# Reading an antibody interface with Cystatin J

Cystatin J comes from the jellyfish Cyanea capillata and belongs to a family of cysteine protease inhibitors. The site considered here is a glutamate-rich, largely helical stretch, together with nearby loops and aromatic residues on neighbouring strands.

Target sequence: LLPGGIRRMTDEEIQNDEILLTGVEFAVDKYNSDTNSRLIATNVISATVQVVAGFKYNALIELRPRLCVQDPKTKIATCPLRMNLPTKCSFTFLYQSWVPQKYSMLSTKCLRA

Starting antibody Fv: VH: QVQLQESGPGLVKPSETLSLTCTVSGFSLSSYFVHWVRQAPGKGLEWLGVIPPGRGPEYNTPFTSRLTISVDTSKNQFSLKLSSVTAADTAVYYCARVELNGLAHWGQGTLVTVSS VL: EIVLTQSPDFQSVTPKEKVTITCRASQSVKKFLHWYQQKPDQSPKLLIKHTSTLASGIPSRFSGSGSGTDFTLTINSLEAEDAATYYCQQGFLKPYTFGQGTKLEIK

This is the structural model for those sequences.
Amino acid sequence: LLPGGIRRMTDEEIQNDEILLTGVEFAVDKYNSDTNSRLIATNVISATVQVVAGFKYNALIELRPRLCVQDPKTKIATCPLRMNLPTKCSFTFLYQSWVPQKYSMLSTKCLRA
Amino acid sequence: QVQLQESGPGLVKPSETLSLTCTVSGFSLSSYFVHWVRQAPGKGLEWLGVIPPGRGPEYNTPFTSRLTISVDTSKNQFSLKLSSVTAADTAVYYCARVELNGLAHWGQGTLVTVSS
Amino acid sequence: EIVLTQSPDFQSVTPKEKVTITCRASQSVKKFLHWYQQKPDQSPKLLIKHTSTLASGIPSRFSGSGSGTDFTLTINSLEAEDAATYYCQQGFLKPYTFGQGTKLEIK
């Protein structure tokens, strides 16, 4: 990865990039807190990464209401169909390994599907 | 098949540098994080660090001044160097590949003893 | 750093009984909590990833549950080959950390 260049991540990278995946959780938490919402990320549609002072990610995320009820016997969560209309958000966040909190939100842009 | 195998000298003298290699196969080094973990005899597991694909390594805090983790994609190898070793660094050293932030595939481990 | 505390440290168990091991995190790790089994002189083996998902090849008598700070590993009908040390590990924030381990022995 060249410094300063924005690179589109492959699907394999997205599934296994630990920094991206935990960053998505931070982004969703902040979005929920800021908007008094209870959404969960159900898919990372696409992502880019840029090497700066740290790593700057942009991730397009599919979000759905946290109305899933986990069956205590099977440990499977079920979401009602009528609440299965996704929200798509583009989150931009920065990861800096030397900073105690590690993650900062830079921007949020959401569209209703 | 995903495989990881550690190799190294087995015995290292105090104050010298411990140098290990993890040889991998069955997966793309450009897409997966590989971690180093160690276990002192009779003790628990201690995370040492990780090298993200195409990015610099991250180390556990006590090791930031002594530890170097690197990758050679042409050889399908990850390397670990730990300088200025003492008896406290005697351990089995593992490399492991992540899936969903969990360590799904481990090498067999290699014992390194630090002794005069 | 996130500290993981397991309970109990040690348990001697009769075959066929249900065993429960707990792991408590010092702060939320969401669902990024994993369980490993380690037998003497062997590498750790992933049992449960992401709180509740069985790793490939792991028998269904193993299960995991929890979220946030409190997690449980359950063995519903203990087999002799389950004698091992069990570790929880959080993969949410670096540095990754492990619980101190729970050793299970067969009576």
């Amino acid at each position: 990865l060249l410094p300063g260049g924005i690179r589109r991540m492959t699907d394999e990278e997205i599934q296994n990039d630990e920094i991206l995946l935990t960053g998505v959780e931070f982004a969703v938490d902040k979005y929920n807190s800021d908007t008094n919402s209870r959404l969960i990320a159900t898919n990372v549609i696409s992502a880019t990464v840029q090497v700066v002072a740290g790593f700057k990610y942009n991730a397009l995320i599919e979000l759905r209401p946290r109305l899933c009820v986990q069956d205590p016997k099977t440990k499977i969560a079920t979401c009602p169909l009528r609440m299965n209309l996704p929200t798509k958000c583009s989150f931009t966040f920065l990861y800096q390994s030397w900073v105690p909190q590690k993650y900062s939100m830079l921007s949020t842009k959401c569209l209703r599907a | 098949q995903v495989q990881l195998q550690e190799s190294g000298p087995g015995l290292v003298k105090p104050s010298e540098t411990l140098s290990l290699t993890c040889t991998v196969s069955g997966f793309s080094l450009s897409s997966y994080f590989v971690h180093w973990v160690r276990q002192a005899p009779g003790k628990g597991l201690e995370w040492l660090g990780v090298i993200p694909p195409g990015r610099g390594p991250e180390y556990n805090t006590p090791f930031t001044s002594r530890l170097t983790i690197s990758v050679d994609t042409s050889k399908n190898q990850f390397s670990l160097k730990l300088s200025s070793v003492t008896a406290a660094d005697t351990a089995v050293y593992y490399c492991a590949r992540v899936e969903l932030n969990g360590l799904a595939h481990w090498g067999q481990g290699t014992l390194v003893t630090v002794s005069s | 750093e996130i500290v993981l505390t397991q309970s109990p440290d040690f348990q001697s168990v009769t075959p066929k009984e249900k065993v429960t091991i707990t792991c408590r995190a010092s702060q939320s790790v969401k669902k990024f909590l994993h369980w490993y089994q380690q037998k003497p002189d062997q590498s750790p083996k992933l049992l449960i990833k992401h709180t509740s998902t069985l790793a490939s090849g792991i028998p269904s008598r193993f299960s995991g549950s929890g979220s946030g700070t409190d997690f449980t590993l359950t063995i519903n009908s203990l087999e002799a080959e389950d004698a091992a040390t069990y570790y929880c590990q959080q993969g949410f924030l670096k540095p990754y950390t492990f619980g101190q381990g729970t050793k299970l022995e067969i009576k």

All structures and binding effects described here are computed predictions, and none is measured. Numbering is sequential along each chain and follows no antibody scheme. Each mutant is made from and compared with the current lead, initially the starting Fv.

## 1. Heavy-chain F33H and E58F

What happens when one position loses phenylalanine and another gains it?

Predicted affinity decreases sharply. In the current lead, heavy-chain Phe33 rests against target Asp17, Glu18 and Ile19, while heavy-chain Glu58 hydrogen-bonds to target Tyr95. The mutant cannot be placed reliably on the target, and either mutation could be responsible.

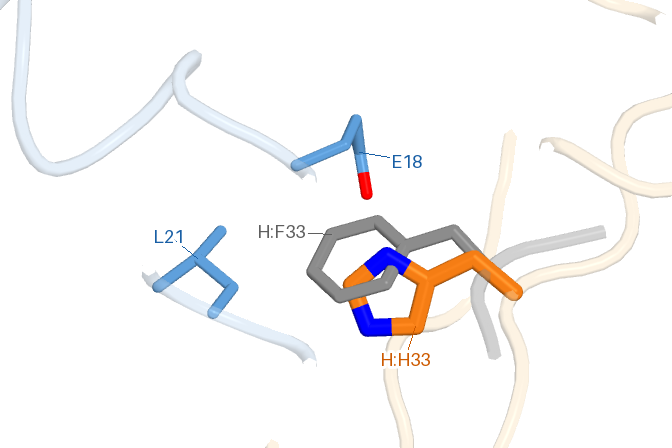
Heavy-chain F33H near target Glu18 and Leu21, with the previous binder overlaid on the new pose, the old side chain gray, the new orange and target residues blue. The close-ups each come from a single predicted structure, whose polar contacts are dashed; the text follows the consensus of the predictions, so the two can differ.

## 2. Heavy-chain L100K and G102A, light-chain L93E

How do two new charges and an added methyl group fare?

Predicted affinity increases, and this mutant becomes the current lead. Heavy-chain Leu100 only grazes target Gln15, whereas lysine also brushes Asn16 and Leu21. Neither other new residue makes a lasting contact. A positive charge plausibly suits this acidic surface, but its contribution is not isolated.

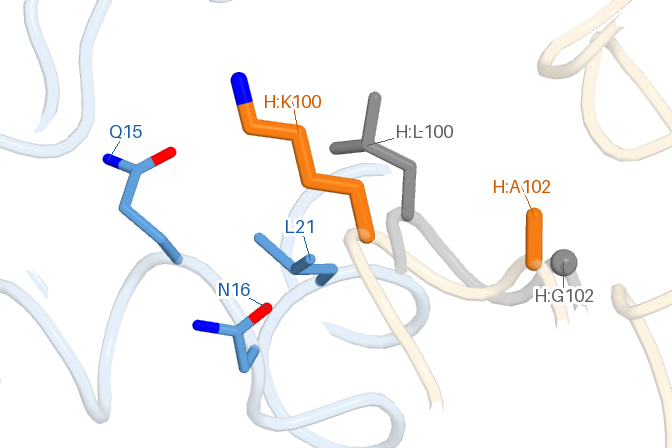
Heavy-chain L100K and G102A with target Gln15, Asn16 and Leu21.

## 3. Heavy-chain F33H and N101R

What does histidine do alongside an arginine in CDR-H3?

The pair causes a large decrease in predicted affinity. Heavy-chain Phe33 and Asn101 both lie against target Glu18, and the mutant has no dependable binding geometry. Adding positive charge near an acid evidently guarantees nothing.

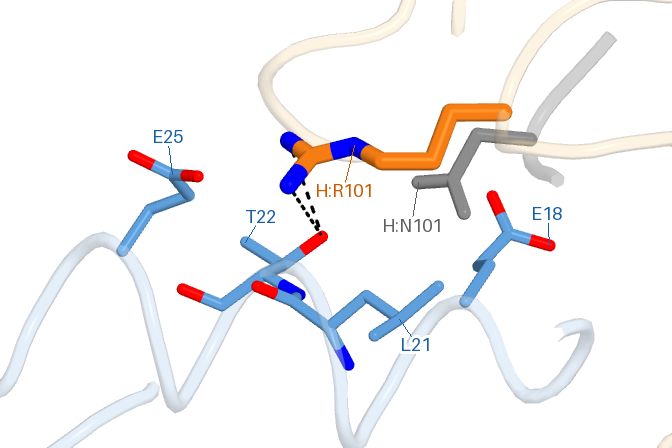
Heavy-chain N101R with target Glu18, Leu21, Thr22 and Glu25.

## 4. Light-chain K30S and F92Y

What follows from removing a lysine and giving a ring a hydroxyl?

Predicted affinity is essentially unchanged, so the current lead stays. Light-chain Lys30 forms a salt bridge with target Asp29, while serine merely skims target Glu25. Either ring at light-chain 92 sits against target Thr22. The bridge appears dispensable, though new packing elsewhere may compensate.

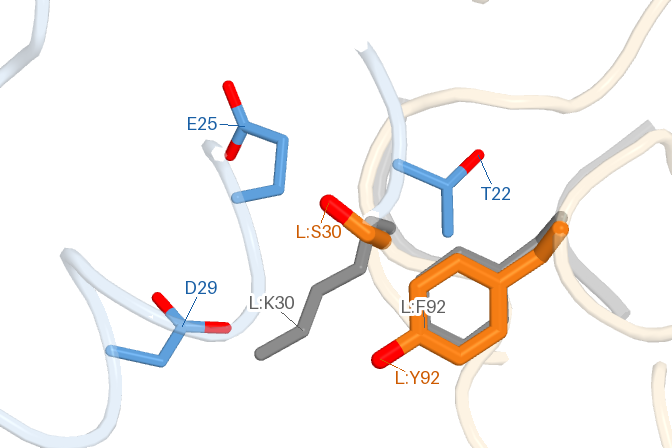
Light-chain F92Y and K30S with target Thr22, Glu25 and Asp29.

## 5. Heavy-chain R55Y, light-chain F92Y

How does a new tyrosine in each chain affect binding?

Predicted affinity decreases steeply. Heavy-chain Arg55 pairs with target Asp17, leans on Phe55 and hydrogen-bonds to Tyr57. Tyrosine cannot supply that charge, and no credible complex emerges. Because mutant 4 tolerates F92Y, R55Y is the likelier cause.

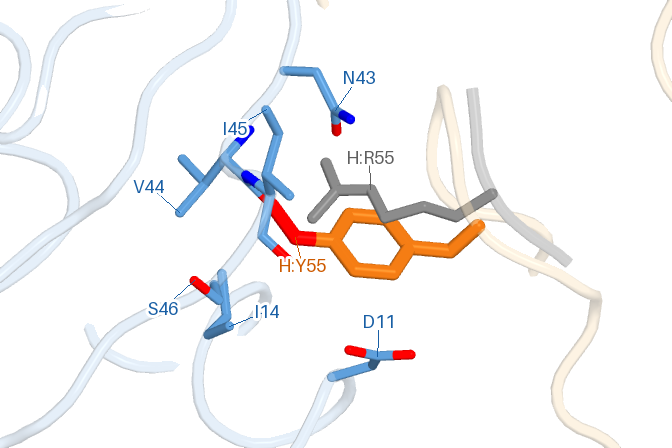
Heavy-chain R55Y near target Asp11, Ile14 and Asn43 to Ser46, with the previous binder overlaid on the new pose.

## 6. Heavy-chain V98H and K100S

What if one CDR-H3 side chain grows while another shrinks?

A large decrease in predicted affinity follows. Heavy-chain Val98 nestles against target Glu18, and heavy-chain Lys100 lightly touches the surface nearby. Crowding or lost charge could explain the result, but the mutant's placement is too uncertain to tell.

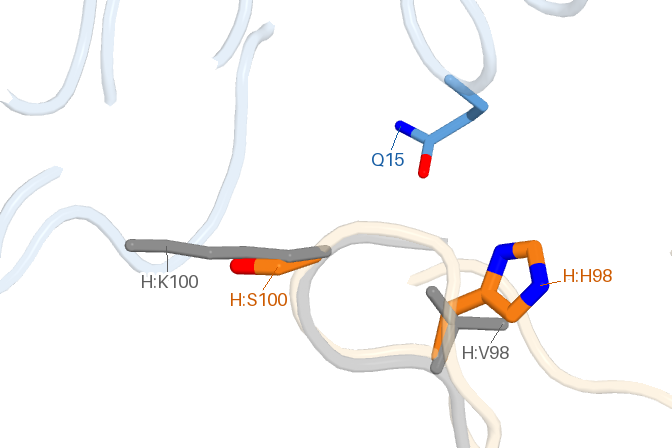
Heavy-chain V98H and K100S near target Gln15, with the previous binder overlaid on the new pose.

## 7. Heavy-chain V98T and K100L

How do threonine and leucine compare at these same positions?

Again, predicted affinity decreases greatly. Threonine resembles in size the valine beside target Glu18, and leucine restores the starting residue, so bulk is an unlikely explanation. With no trustworthy complex, the contacts leave this result unexplained.

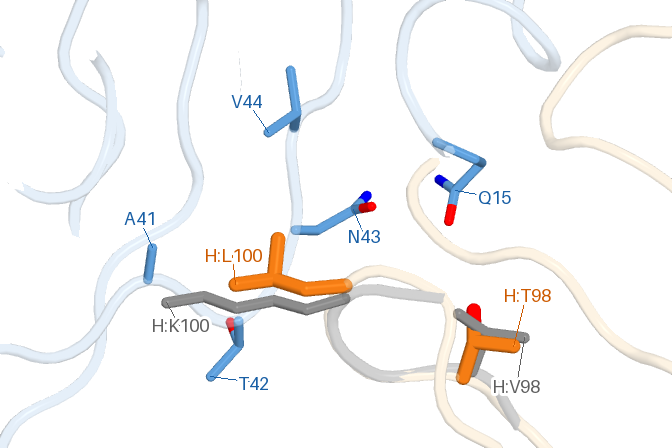
Heavy-chain K100L and V98T near target Gln15 and Ala41 to Val44, with the previous binder overlaid on the new pose.

## 8. Heavy-chain F33H and G54K, light-chain F92Y

What comes of altering two rings and replacing a CDR-H2 glycine?

Predicted affinity decreases markedly. Heavy-chain Gly54 just reaches target Leu1, while the two phenylalanines meet the stretch from target Asp17 to Thr22. The mutant has no well-defined placement. The loop may need glycine's flexibility, although F33H clouds that inference.

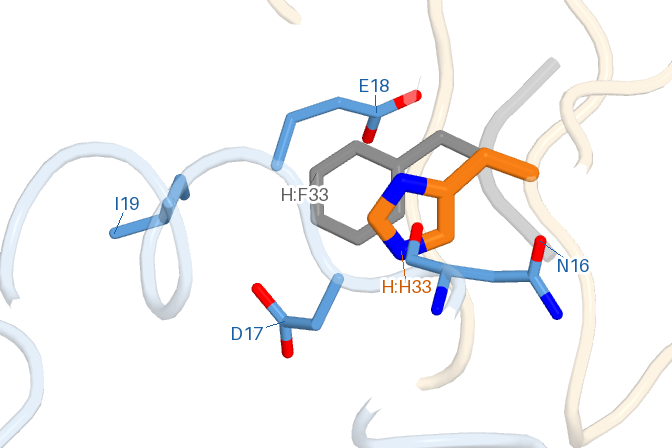
Heavy-chain F33H with target Asn16, Asp17, Glu18 and Ile19.

## 9. Light-chain K30S and T53E

Does a more negative light chain make a difference?

Predicted affinity holds about level, and the current lead is retained. At light-chain 30, a hydrogen bond to target Glu25 replaces the salt bridge to Asp29, perhaps an even trade. Light-chain 53 has no persistent target contact in either form.

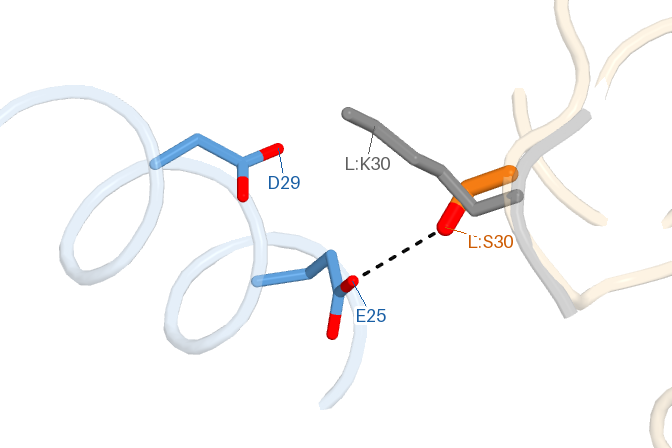
Light-chain K30S with target Glu25 and Asp29.

## 10. Heavy-chain S30T and G54R, light-chain K30S

What happens with arginine in CDR-H2 and a mutation in each CDR1?

The result is a steep decrease in predicted affinity. Heavy-chain Ser30 and Gly54 only brush target Glu13 and Leu1, respectively, and the mutant's contacts cannot be assigned. With K30S tolerated elsewhere, this result and mutant 8 cast suspicion on long, basic replacements for Gly54.

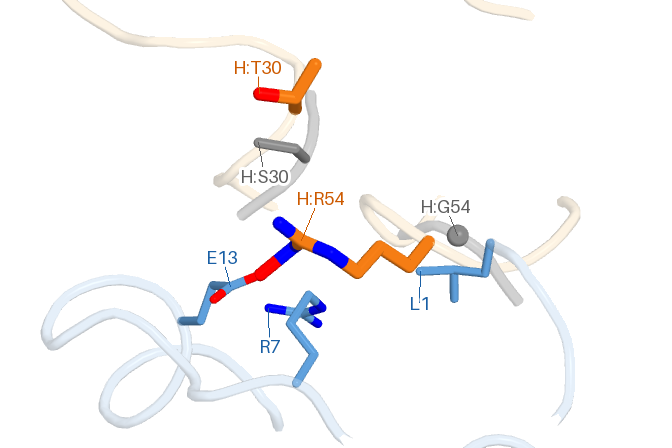
Heavy-chain G54R and S30T with target Leu1, Arg7 and Glu13.

## 11. Heavy-chain V98S, light-chain K30S

What does a new serine in each chain do?

Predicted affinity increases slightly, and both mutations are carried forward. Heavy-chain Ser98 hydrogen-bonds to target Glu18, where valine offers only packing. Light-chain Ser30 bonds to target Glu25, and heavy-chain Lys100 settles against target Gln15 and Leu21. Since K30S appears in neutral mutants, V98S probably supplies the gain. A hydroxyl alone may not suffice, as threonine in mutant 7 also has one.

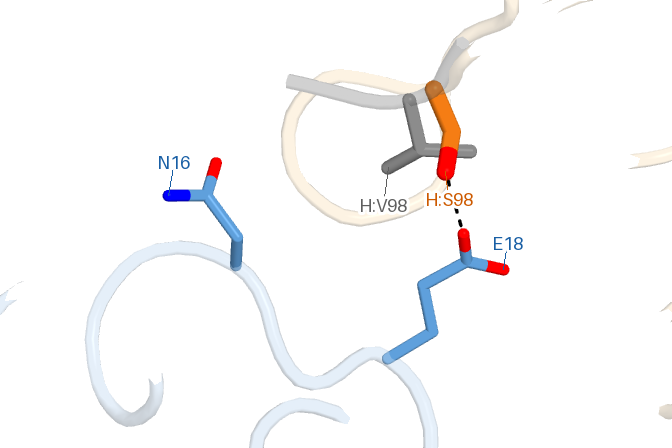
Heavy-chain V98S with target Asn16 and Glu18.

## 12. Heavy-chain S31Y and S98H

How does the interface respond when two serines become rings?

Predicted affinity decreases substantially. Heavy-chain Tyr31 extends its packing from target Glu12 to Glu13. Heavy-chain His98 bonds to the backbone of target Asn16 but gives up serine's hydrogen bond to Glu18. Heavy-chain Tyr32 and Phe33 lose packing against target Glu12 and Ile19, respectively, suggesting that the added bulk disturbs its neighbours.

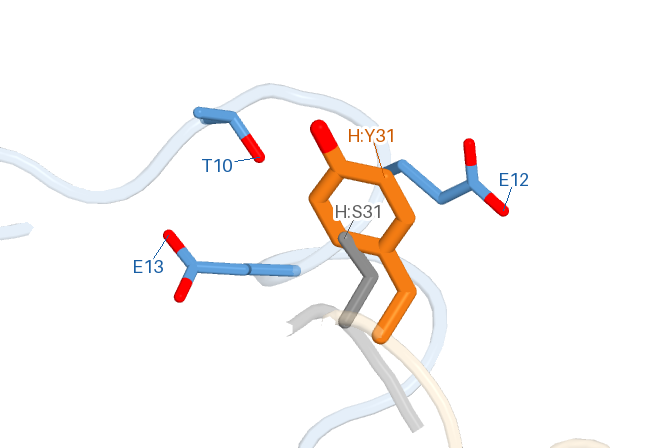
Heavy-chain S31Y with target Thr10, Glu12 and Glu13.

## 13. Heavy-chain F33H, light-chain K94F

What if histidine is paired with a new phenylalanine in CDR-L3?

Predicted affinity probably decreases, and the current lead stands. Heavy-chain His33 gains a hydrogen bond to target Glu18 but leaves Ile19. Light-chain Phe94 covers that isoleucine, replacing a lysine with only glancing contacts. Losing positive charge near target Glu18 may be the cost.

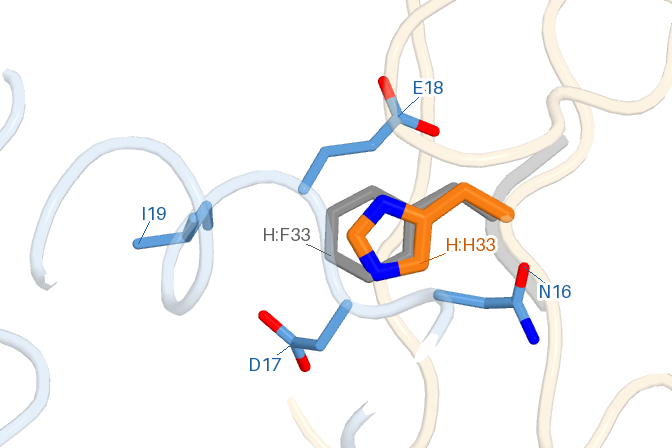
Heavy-chain F33H beside target Asn16 to Ile19.

## 14. Heavy-chain F33H, light-chain T51V and Y96H

How do two histidines and a valine fare together?

Predicted affinity increases, making this the current lead. Heavy-chain His33 keeps the packing against target Asp17 and Glu18. Light-chain His96 loses tyrosine's hydrogen bond to Glu18, and light-chain Val51 makes no stable contact. Elsewhere, light-chain Lys31 gains a salt bridge to target Glu25, and the heavy-chain Lys100 backbone bonds to target Asn16. The gain may reflect a resettled interface, with no single mutation earning the credit.

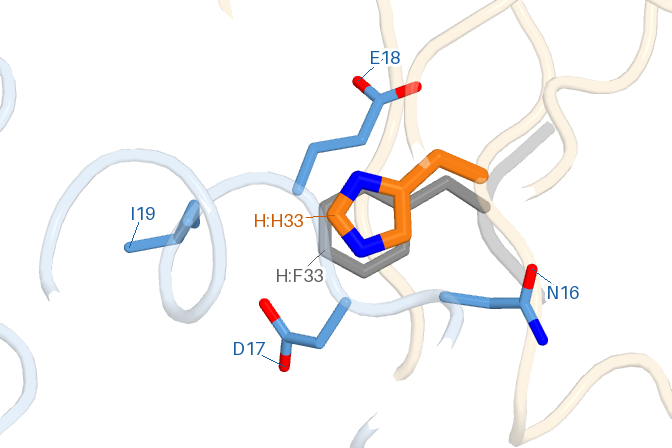
Heavy-chain F33H with target Asn16, Asp17, Glu18 and Ile19.

## 15. Heavy-chain H33F, light-chain F92Y

What changes when phenylalanine returns alongside a light-chain tyrosine?

Predicted affinity stays about the same, and neither mutation is kept. Heavy-chain Phe33 regains target Ile19 as heavy-chain Pro52 loses it, and light-chain Tyr92 still meets target Thr22. This suggests that histidine at heavy-chain 33 is not the main source of the preceding gain.

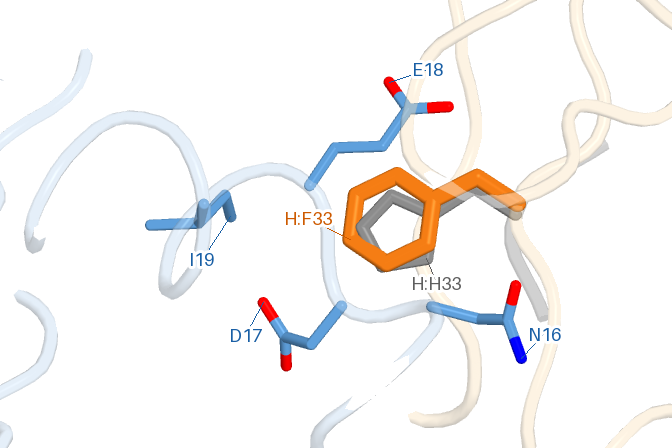
Heavy-chain H33F beside target Asn16 to Ile19.

## 16. Heavy-chain E58F, S98Y and K100H

What results from replacing three polar side chains with rings?

Predicted affinity decreases sharply. In the current lead, heavy-chain Glu58, Ser98 and the Lys100 backbone hydrogen-bond to target Tyr95, Glu18 and Asn16, respectively. The mutant yields no reliable complex, so the three effects cannot be separated.

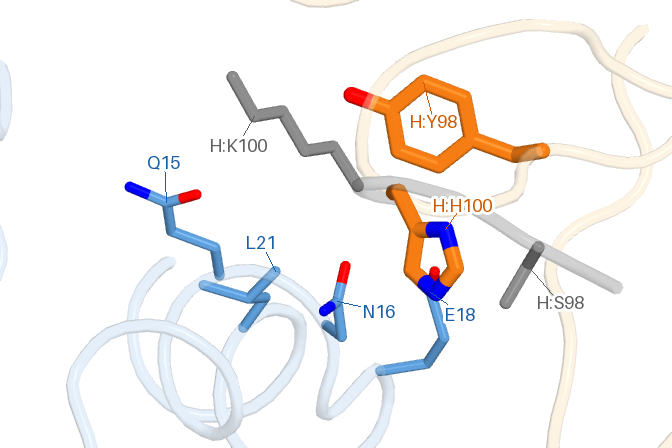
Heavy-chain K100H and S98Y near target Gln15, Asn16, Glu18 and Leu21, with the previous binder overlaid on the new pose.

## What the target wants from a binder

Mutant 14 is the best overall, with a large increase in predicted affinity over the start. It carries heavy-chain F33H, V98S, L100K and G102A, and light-chain K30S, T51V, L93E and Y96H.

Final sequences: VH: QVQLQESGPGLVKPSETLSLTCTVSGFSLSSYHVHWVRQAPGKGLEWLGVIPPGRGPEYNTPFTSRLTISVDTSKNQFSLKLSSVTAADTAVYYCARSEKNALAHWGQGTLVTVSS VL: EIVLTQSPDFQSVTPKEKVTITCRASQSVSKFLHWYQQKPDQSPKLLIKHVSTLASGIPSRFSGSGSGTDFTLTINSLEAEDAATYYCQQGFEKPHTFGQGTKLEIK

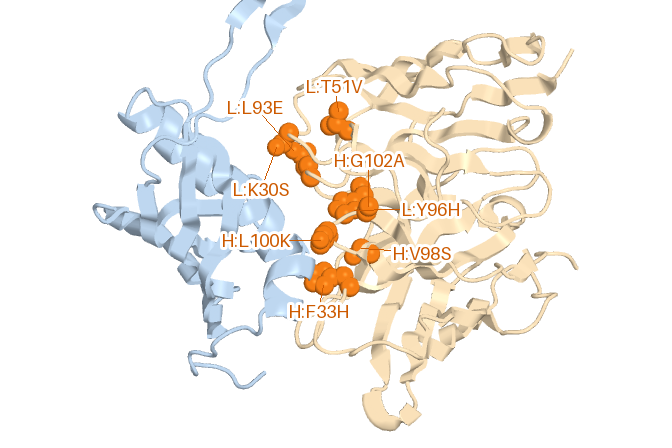
The whole final complex, with the target pale blue, the binder pale orange and side chains that differ from the start as orange spheres.

The predictions favor compact hydrogen-bond donors around target Glu18, supplied by heavy-chain His35 and Ser98, with histidine or phenylalanine alongside at heavy-chain 33. They also favor well-placed basic residues: heavy-chain Arg55 at target Asp17, heavy-chain Lys100 along Gln15 and Asn16, and light-chain Lys31 at Glu25.

Aromatic packing fills out the modelled interface, with heavy-chain Tyr32 against target Glu12 and Asn16, and light-chain Phe32 and Phe92 around target Thr22. Tyrosine also fits at light-chain 92. Heavy-chain Glu58 provides a hydrogen-bond acceptor for target Tyr95.

The predictions disfavor rings at heavy-chain 55, 58 and 98, and long basic side chains at heavy-chain 54 and 101. Threonine at heavy-chain 98 is also suspect, and histidine at heavy-chain 33 fares well only in some company. Because every mutant combines mutations, these preferences remain inferences.